Nanobody variants against a bacterial nucleotidyltransferase domain-containing protein

The surface this nanobody covers is part helix and part loop. On the target, a bacterial nucleotidyltransferase domain-containing protein, the helices present mostly charged and polar side chains, while the neighboring loops offer nonpolar groups and exposed backbone. Every structure and every effect on binding described here is inferred by computation, not observed in an experiment.

Target sequence: MPRAATPLGEKDFLRGPDSSVPRGSVPIEDVYRQIAEFAREAGARRVILFGSRARGTNRPKSDIDLAIEGCPDFYALYDRLQDELWSLLELDIVNLDGHVSDELRREIARDGKVLYESEDA

Starting nanobody: EVQLVESGGGLVQPGGSLRLSCAASGFTVIASFVGWFRQAPGQEREFVAAISLFGSTTDYSDSAEGRFTISRDNAKNTVYLQMNSLKPEDTGVYFCARARGPRGEGVKYVWGQGTQVTVSS

Here is the predicted structure of the unmutated complex.
């Protein structure tokens, strides 16, 4: 009798042979929406996209550059983004509540696109 | 607590139709990759269909393509599988699953308990 092959928990993997769940084909706009949802659940005040994607000069494989402000547990949000985001693109994540150079702050202020901002602002 | 509860299974004759429901709690289906899998006796669990976060893409196994349709009702936080032109080889337990994203060790699933579909003359 075959055991119910129950790949329960965190060991479950990609679907079976010929599986083609398109990890990198989710539209970038849906990835941004997911970032916003994670930020809302984490209680962050604001999440800002910056860098080439915010300027519109990016290549398809360019990193996603994020600046996070007012997050009660920044590392929990950071880990969730790295673990659960539906994208294989590299994430460069900056904590605006930490040490950030004046030049980088100016870049974010100049080019940034707000992906999420809490309603209390 | 993430939970997935499948329903709508039953006994149906070949050529018939069933609609399976996957009621989710503890997460928002619109912001998640949700899929359907099935397992026949003595077989490994196999992919049937998936719907991407925000509904931008759907994917089907070769056996499901053209006969099954995955959809989502965001107000009810529920994912559906419409199964038409059912065949005896579609018999099995159908599981709904939430995928946690492709990063790290690959896609991981949280599974529901399953609902039985039996197609016999």
């Amino acid at each position: 009798m075959p055991r119910a092959a129950t790949p329960l928990g965190e060991k479950d993997f990609l679907r079976g042979p010929d599986s083609s769940v398109p990890r990198g084909s989710v539209p970038i706009e849906d990835v941004y929406r997911q970032i916003a949802e994670f930020a809302r659940e984490a209680g962050a005040r604001r999440v800002i996209l910056f860098g080439s994607r915010a300027r519109g000069t990016n290549r398809p494989k360019s990193d996603i550059d994020l600046a996070i402000e007012g997050c009660p547990d920044f590392y929990a949000l950071y880990d969730r983004l790295q673990d659960e985001l539906w994208s294989l693109l590299e994430l460069d994540i900056v904590n605006l509540d930490g040490h950030v150079s004046d030049e980088l702050r100016r870049e974010i202020a100049r080019d940034g696109k707000v992906l999420y901002e809490s309603e209390d602002a | 607590e993430v939970q997935l509860v499948e329903s709508g299974g039953g006994l149906v004759q070949p050529g018939g139709s069933l609609r399976l429901s996957c009621a989710a709690s503890g997460f928002t289906v619109i912001a998640s990759f949700v899929g359907w899998f099935r397992q026949a006796p003595g077989q490994e669990r196999e992919f049937v269909a998936a719907i991407s976060l925000f509904g931008s893409t759907t994917d089907y196994s070769d056996s499901a393509e053209g006969r099954f349709t995955i959809s989502r009702d965001n107000a009810k936080n529920t994912v559906y599988l419409q199964m038409n032109s059912l065949k005896p080889e579609d018999t099995g337990v159908y599981f709904c699953a939430r995928a946690r994203g492709p990063r790290g060790e690959g896609v991981k699933y949280v599974w529901g308990q399953g609902t039985q579909v039996t197609v016999s003359s």

Residues are numbered sequentially along each chain, not by an antibody scheme. The binder's three variable loops are CDR1, CDR2 and CDR3. Each trial makes replacements in the running best, initially the starting nanobody, and is compared with it.

Trial 1. What does A99G do in CDR3, where the alanine rests against target W86?

Result: Little change is expected, and the running best stays. Glycine only grazes W86, which suggests that the alanine's methyl group contributes little here.

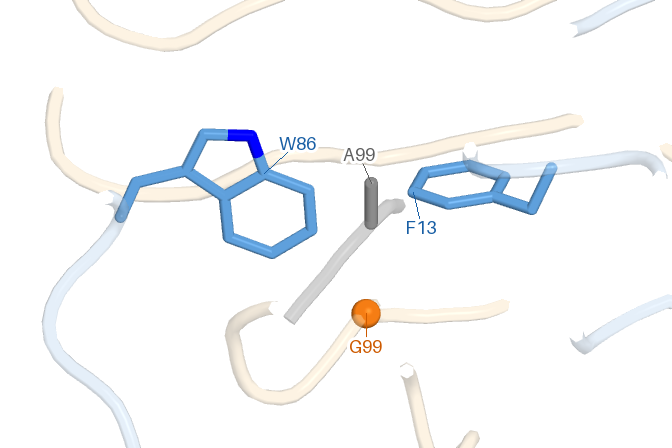
A99G near target F13 and W86, with old side chains gray, new ones orange and target residues blue in all close-ups. Throughout, dashed lines are the polar contacts of just the one model drawn; the discussion ignores those that don't recur across predictions.

Trial 2. Binder F33 in CDR1 touches target W86, and binder F54 in CDR2 lies against target D30, R33 and Q34. What follows from F33K/F54S?

Result: The pair is expected to hurt greatly and is dropped. No reliable pose emerges, so the new contacts are unknown. Exchanging two aromatic rings for polar side chains probably gives up buried surface, but neither replacement can be singled out.

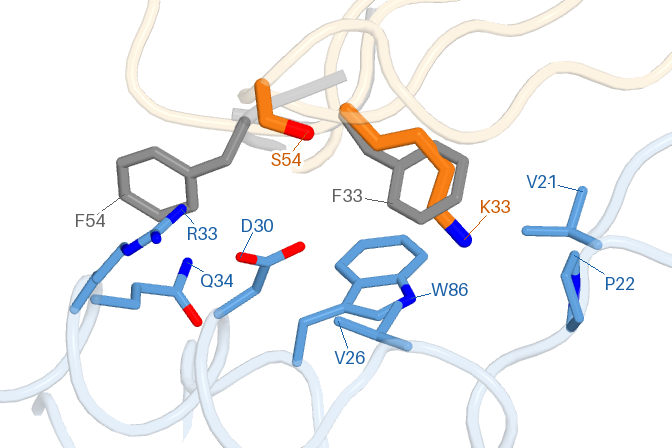
F33K/F54S laid onto the earlier pose, near target D30, R33, Q34 and W86.

Trial 3. How does L53G fare, given that this CDR2 leucine sits among target V26, D30, Q34 and W86?

Result: It is expected to hurt, so leucine stays. The variant cannot be placed on the target with confidence. A plausible reason is that glycine leaves empty a space that leucine fills.

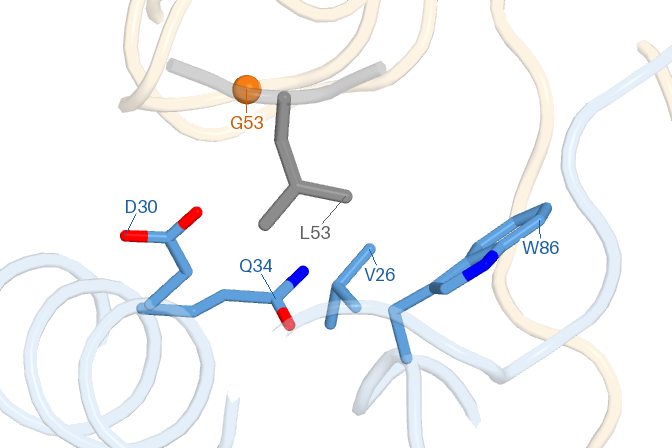
L53G among target V26, D30, Q34 and W86.

Trial 4. In CDR3, A99 touches target W86 and R100 forms a salt bridge with target E84. Binder R103 hydrogen-bonds to the backbone of target Q82, S87 and L89, and to the Q82 side chain. What about A99Y/R100K/R103F?

Result: Together these are expected to hurt, and none is kept. The pose is too uncertain to read. Phenylalanine cannot supply arginine's side-chain hydrogen bonds, though the bulk at 99 or the lysine at 100 could also be responsible.

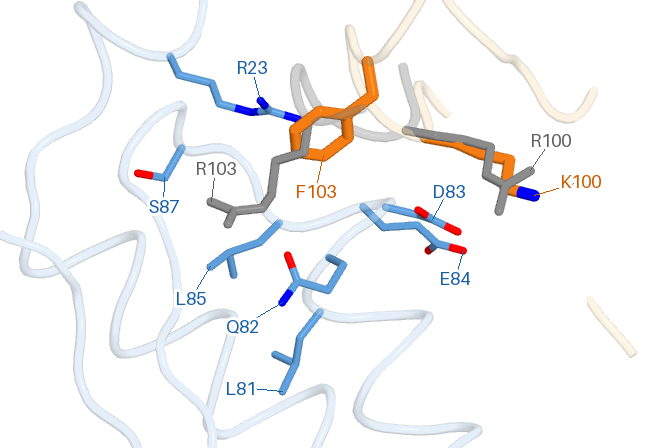
R100K and R103F near target Q82, D83, E84 and S87.

Trial 5. Binder S56 in CDR2 hydrogen-bonds to target D30. What happens with S56N?

Result: It is expected neither to help nor to hurt, and serine remains. The pose shifts, but asparagine also bonds to D30, so either small polar side chain seems adequate.

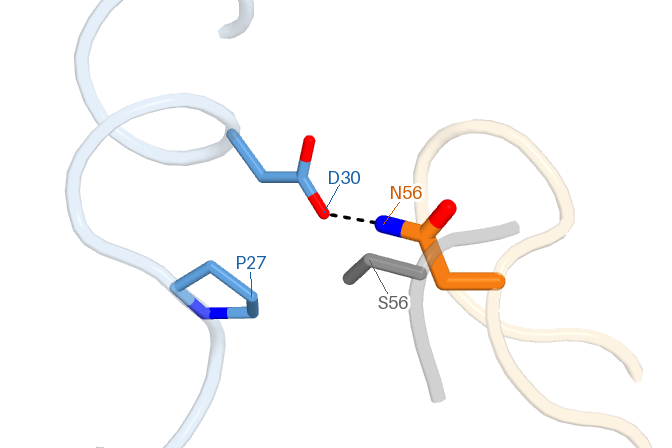
S56N beside target P27 and D30.

Trial 6. What comes of S52Y, at a CDR2 serine with no consistent target contact?

Result: This replacement is expected to help and enters the running best. In a shifted pose, the tyrosine lies against target P22, G24, V26 and W86 and hydrogen-bonds to the G24 backbone. It probably suits this spot because its ring covers nonpolar surface while its hydroxyl can pair with exposed backbone.

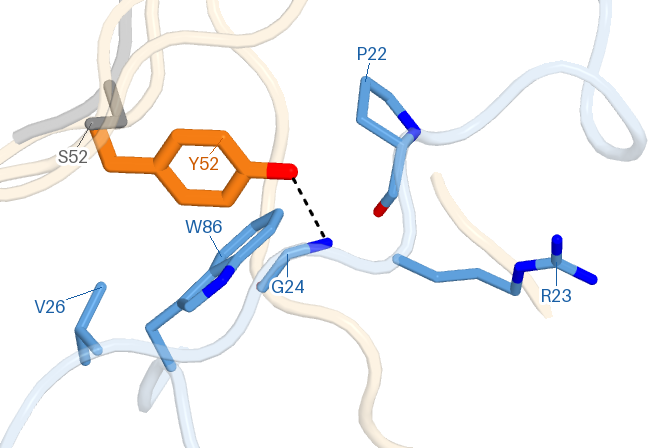
S52Y with target P22, R23, G24, V26 and W86.

Trial 7. Binder F33 now touches target P22 and W86. How does F33P compare?

Result: Proline is expected to help and is carried forward. It keeps the W86 contact as the binder resettles, with binder A99 reaching target F13 and binder V107 reaching W86. The gain may come from this overall fit, since proline adds no contact of its own.

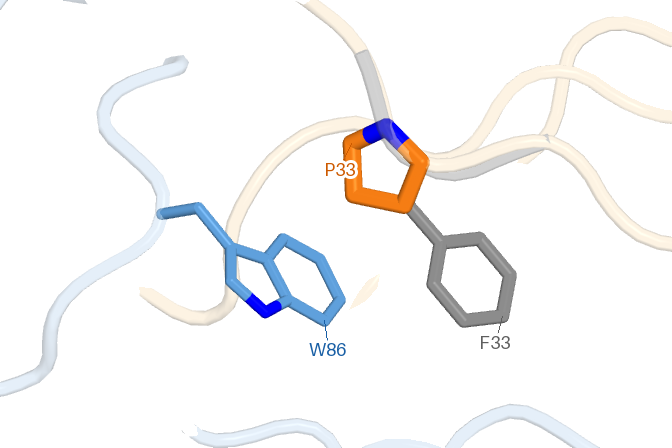
F33P beside target W86, with the old binder laid onto the new pose.

Trial 8. Next door in CDR1, S32 has no regular partner on the target. What does S32Y do?

Result: The tyrosine is expected to help, and the running best adopts it. It meets target F38 and E84 and hydrogen-bonds to R80 and E84. The pose also moves, and binder R100 gains a salt bridge with target D83. A ring with a polar tip seems well matched to a patch where a phenylalanine lies among charged residues.

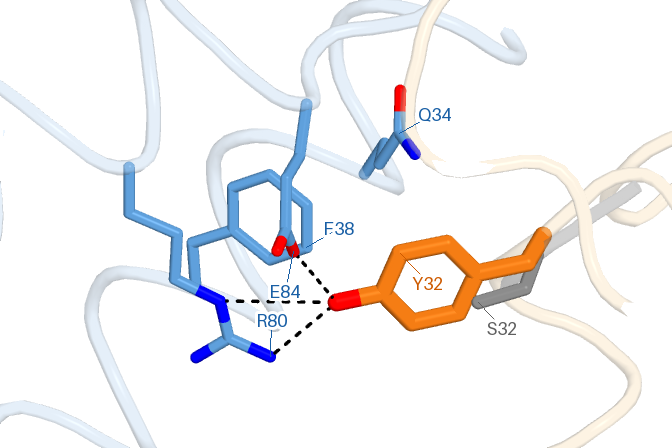
S32Y near target Q34, F38, R80 and E84, with the old binder laid onto the new pose.

Trial 9. In CDR3, K108 now touches target F13 and L14. Binder Y109 touches target G16 and V21 and shares a backbone hydrogen bond with L14. What is the effect of K108Y/Y109L?

Result: The pair is expected to help, and both are kept. After a shift in pose, Y108 rests on target V21, while L109 has no lasting contact. An aromatic ring at 108 may suit this largely nonpolar loop, but the trial does not separate the two replacements.

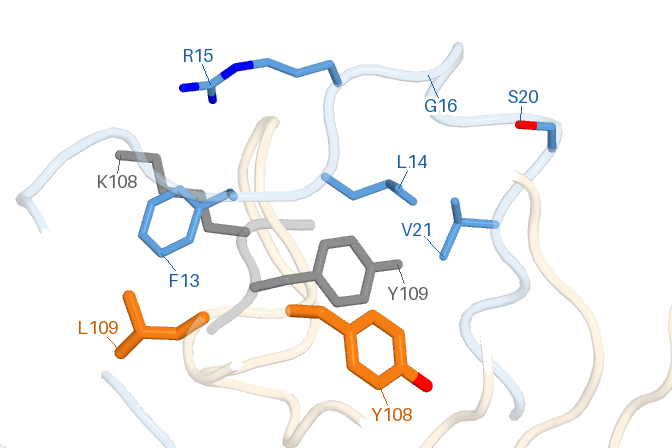
K108Y/Y109L along target F13, L14, G16 and V21.

Trial 10. With binder P33 resting on target W86, what does P33F do in this setting?

Result: Phenylalanine is expected to hurt, so proline stays. The ring touches target V21, P22 and W86, but the pose shifts. Binder Y52 loses a hydrogen bond to the P22 backbone, and binder Y32 no longer lies against target E84. The larger side chain may cost its neighbors more than it gains in this particular arrangement.

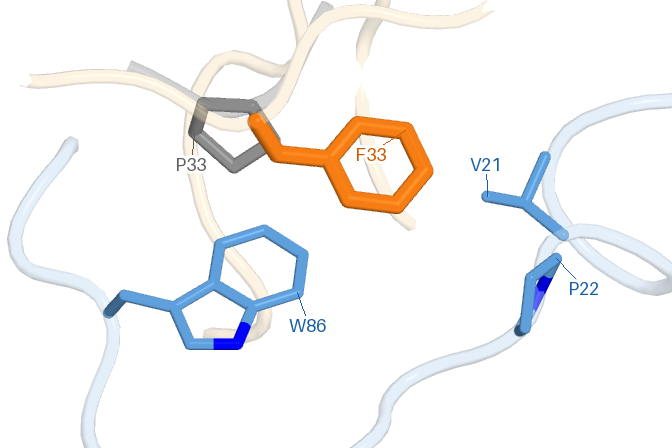
P33F beside target V21, P22 and W86.

Trial 11. What if the replacement is P33F/Y108R, changing both the proline on target W86 and the tyrosine on target V21?

Result: This is expected to hurt severely and is set aside. In a shifted pose, F33 again reaches target V21, P22 and W86, while R108 finds no stable partner. The drop exceeds that for P33F alone, suggesting an added cost from losing the ring at 108.

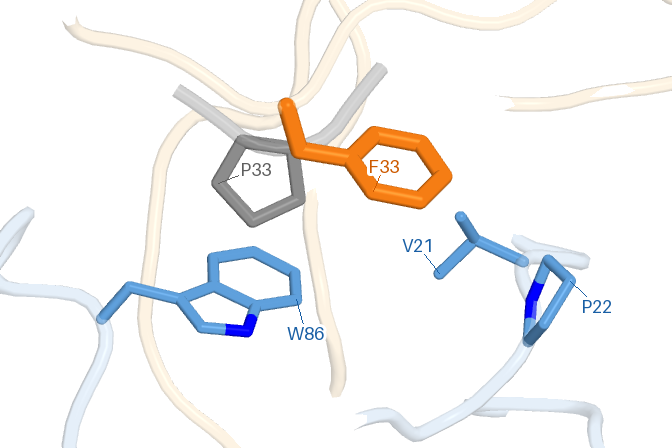
The P33F replacement of this pair, with target V21, P22 and W86.

Trial 12. How does Y108R fare alone, starting again from the tyrosine that touches target V21?

Result: It too is expected to hurt, and Y108 remains. Arginine only brushes target E10, and as the binder moves, its framework residues F37 and F47 lose target V21 and P22, respectively. A glancing approach to an acidic residue apparently cannot make up for the lost nonpolar contact.

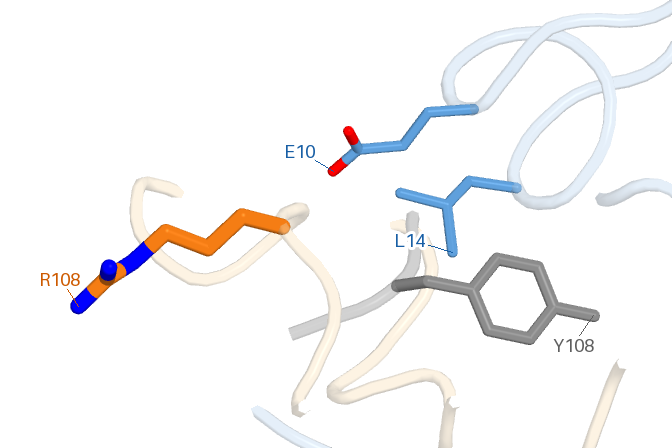
Y108R near target E10 and L14, with the old binder laid onto the new pose.

Trial 13. Binder L53 contacts target V26, Q34 and W86, whereas binder L109 has no steady partner. What follows from L53W/L109Y?

Result: The combination is expected to hurt a great deal and is not kept. W53 retains V26 and W86 but loses Q34. Y109 meets target L8 and F13 and bonds to the G9 backbone, while the shifted framework loses its contacts with target V21 and P22. Tryptophan may be too bulky for the leucine's site, though its effect is not isolated.

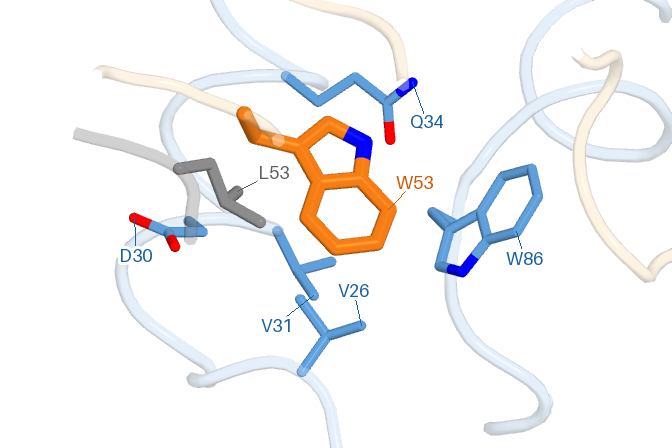
L53W among target V26, D30, V31, Q34 and W86.

Trial 14. What does I30E do at a CDR1 position that makes no consistent target contact?

Result: The replacement is expected to hurt, leaving the running best unchanged. Glutamate forms a salt bridge with target R33, but the pose shifts and binder Y52 loses its bond to the target P22 backbone. Salt bridges often yield little net gain because both charges must shed water, so this one may not repay the disturbance.

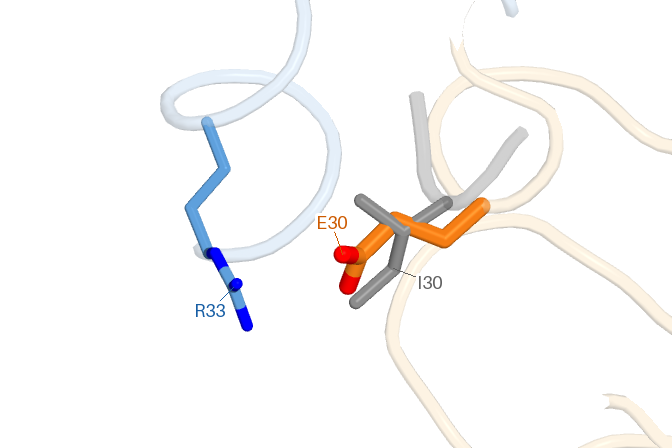
I30E beside target R33.

Trial 15. Binder G101 in CDR3 only skims target D83, E84 and W86. How does G101M compare?

Result: No appreciable change is expected, and glycine stays. Methionine lies against target W86 and L88, but in the altered pose binder T28 loses a hydrogen bond to target E37, and binder Y52 loses one to target P22. The gains and losses may roughly cancel.

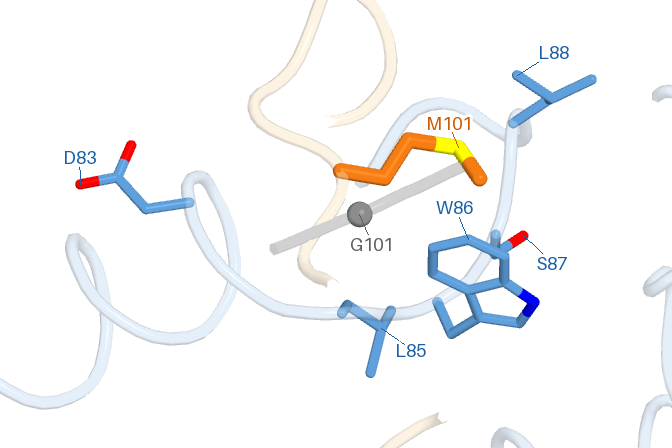
G101M near target D83, W86 and L88, with the old binder laid onto the new pose.

Trial 16. Binder Y52 touches target R23, G24, V26 and W86 and bonds to the backbone of P22 and G24. What happens with Y52S?

Result: Serine is expected to hurt badly, so tyrosine is retained. The short side chain scarcely reaches V26, and the shifted binder loses other contacts with target V21 and P22. Together with trial 6, this suggests that the tyrosine both fills its own site and holds the binder against this loop.

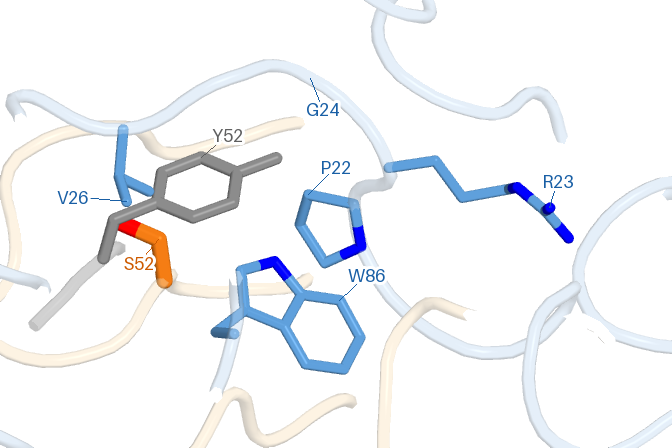
Y52S with target P22, R23, G24, V26 and W86.

Trial 17. Binder I30 and L109 lack steady contacts, and binder P33 rests on target W86. What comes of I30E/P33F/L109Y?

Result: Together they are expected to help, and all three enter the running best. E30 forms a salt bridge with target R33, and F33 touches W86. Y109 lies against target G16 and makes a backbone-to-backbone hydrogen bond with L14. In the new pose, binder Y32 trades its bond to target E84 for one to E41.

I30E and P33F are each expected to hurt alone, and L109Y appears in an unfavorable pair in trial 13. The three may favor a different seating together, but the contacts do not fully explain the reversal, and no single replacement earns the credit.

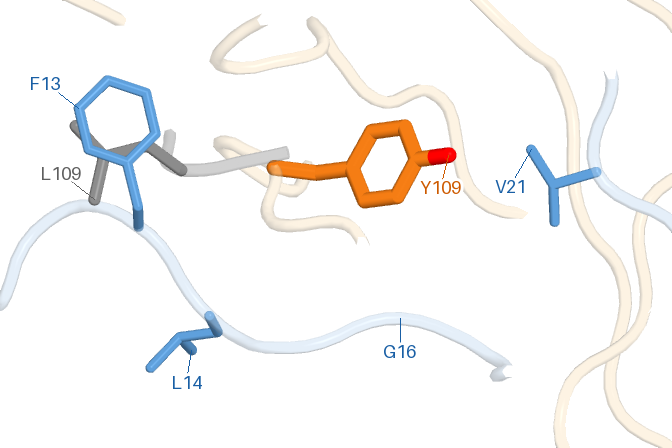
L109Y near target F13, L14, G16 and V21.

Trial 18. Binder F33 touches target W86, D59 in CDR2 touches target P22, and binder Y108 now lies along target F13, L14 and R15. What does F33W/D59I/Y108V do?

Result: This set is expected to hurt and is dropped. W33 keeps the W86 contact, but the pose shifts and neither I59 nor V108 holds on to the target. Losing the ring at 108 is a plausible cause, in line with trial 12, although the other replacements may contribute.

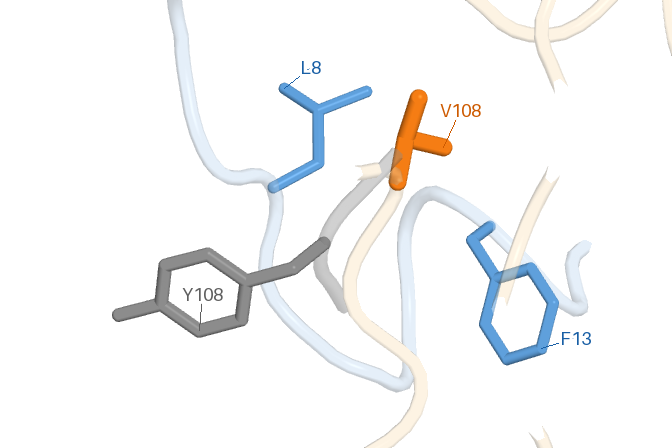
Y108V near target L8 and F13, with the old binder laid onto the new pose.

The overall best is the design from trial 17, which is predicted to bind far better than the starting nanobody. It differs from the start by I30E/S32Y/S52Y/K108Y, with positions 33 and 109 back at their starting residues.

Final nanobody: EVQLVESGGGLVQPGGSLRLSCAASGFTVEAYFVGWFRQAPGQEREFVAAIYLFGSTTDYSDSAEGRFTISRDNAKNTVYLQMNSLKPEDTGVYFCARARGPRGEGVYYVWGQGTQVTVSS

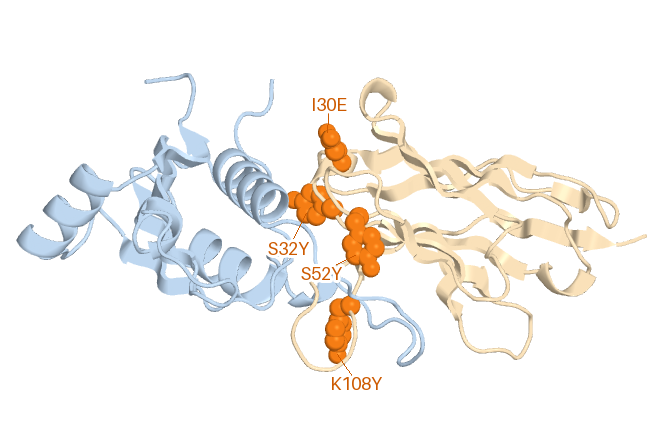
The whole final complex, with the target pale blue, the binder pale orange and side chains that differ from the start shown as orange spheres.

The predictions favor a binder that surrounds target W86 with nonpolar side chains, here F33, Y52, L53, A99 and P102. The best-supported choice is tyrosine at 52, which also bonds to the nearby target loop backbone. Tyrosine is favored at 32, between target F38 and its charged neighbors, and at 108, against the target loop running from F13 to V21. A medium-sized nonpolar residue appears to suit 53. Binder F54, against the target helix, and R103, bonded to the backbone of target S87 and L89, look worth keeping, though each is changed only alongside other residues.

Other preferences depend on context. Either proline or phenylalanine can be favored at binder position 33, and E30 is favored only in combination with F33 and Y109. Positions 56, 99 and 101 tolerate the single replacements tried. The predictions argue against stripping down the side chains at 52 or 53, placing arginine at 108 and, less certainly, putting tryptophan at 53. They also caution against adding a contact at the expense of the surrounding fit.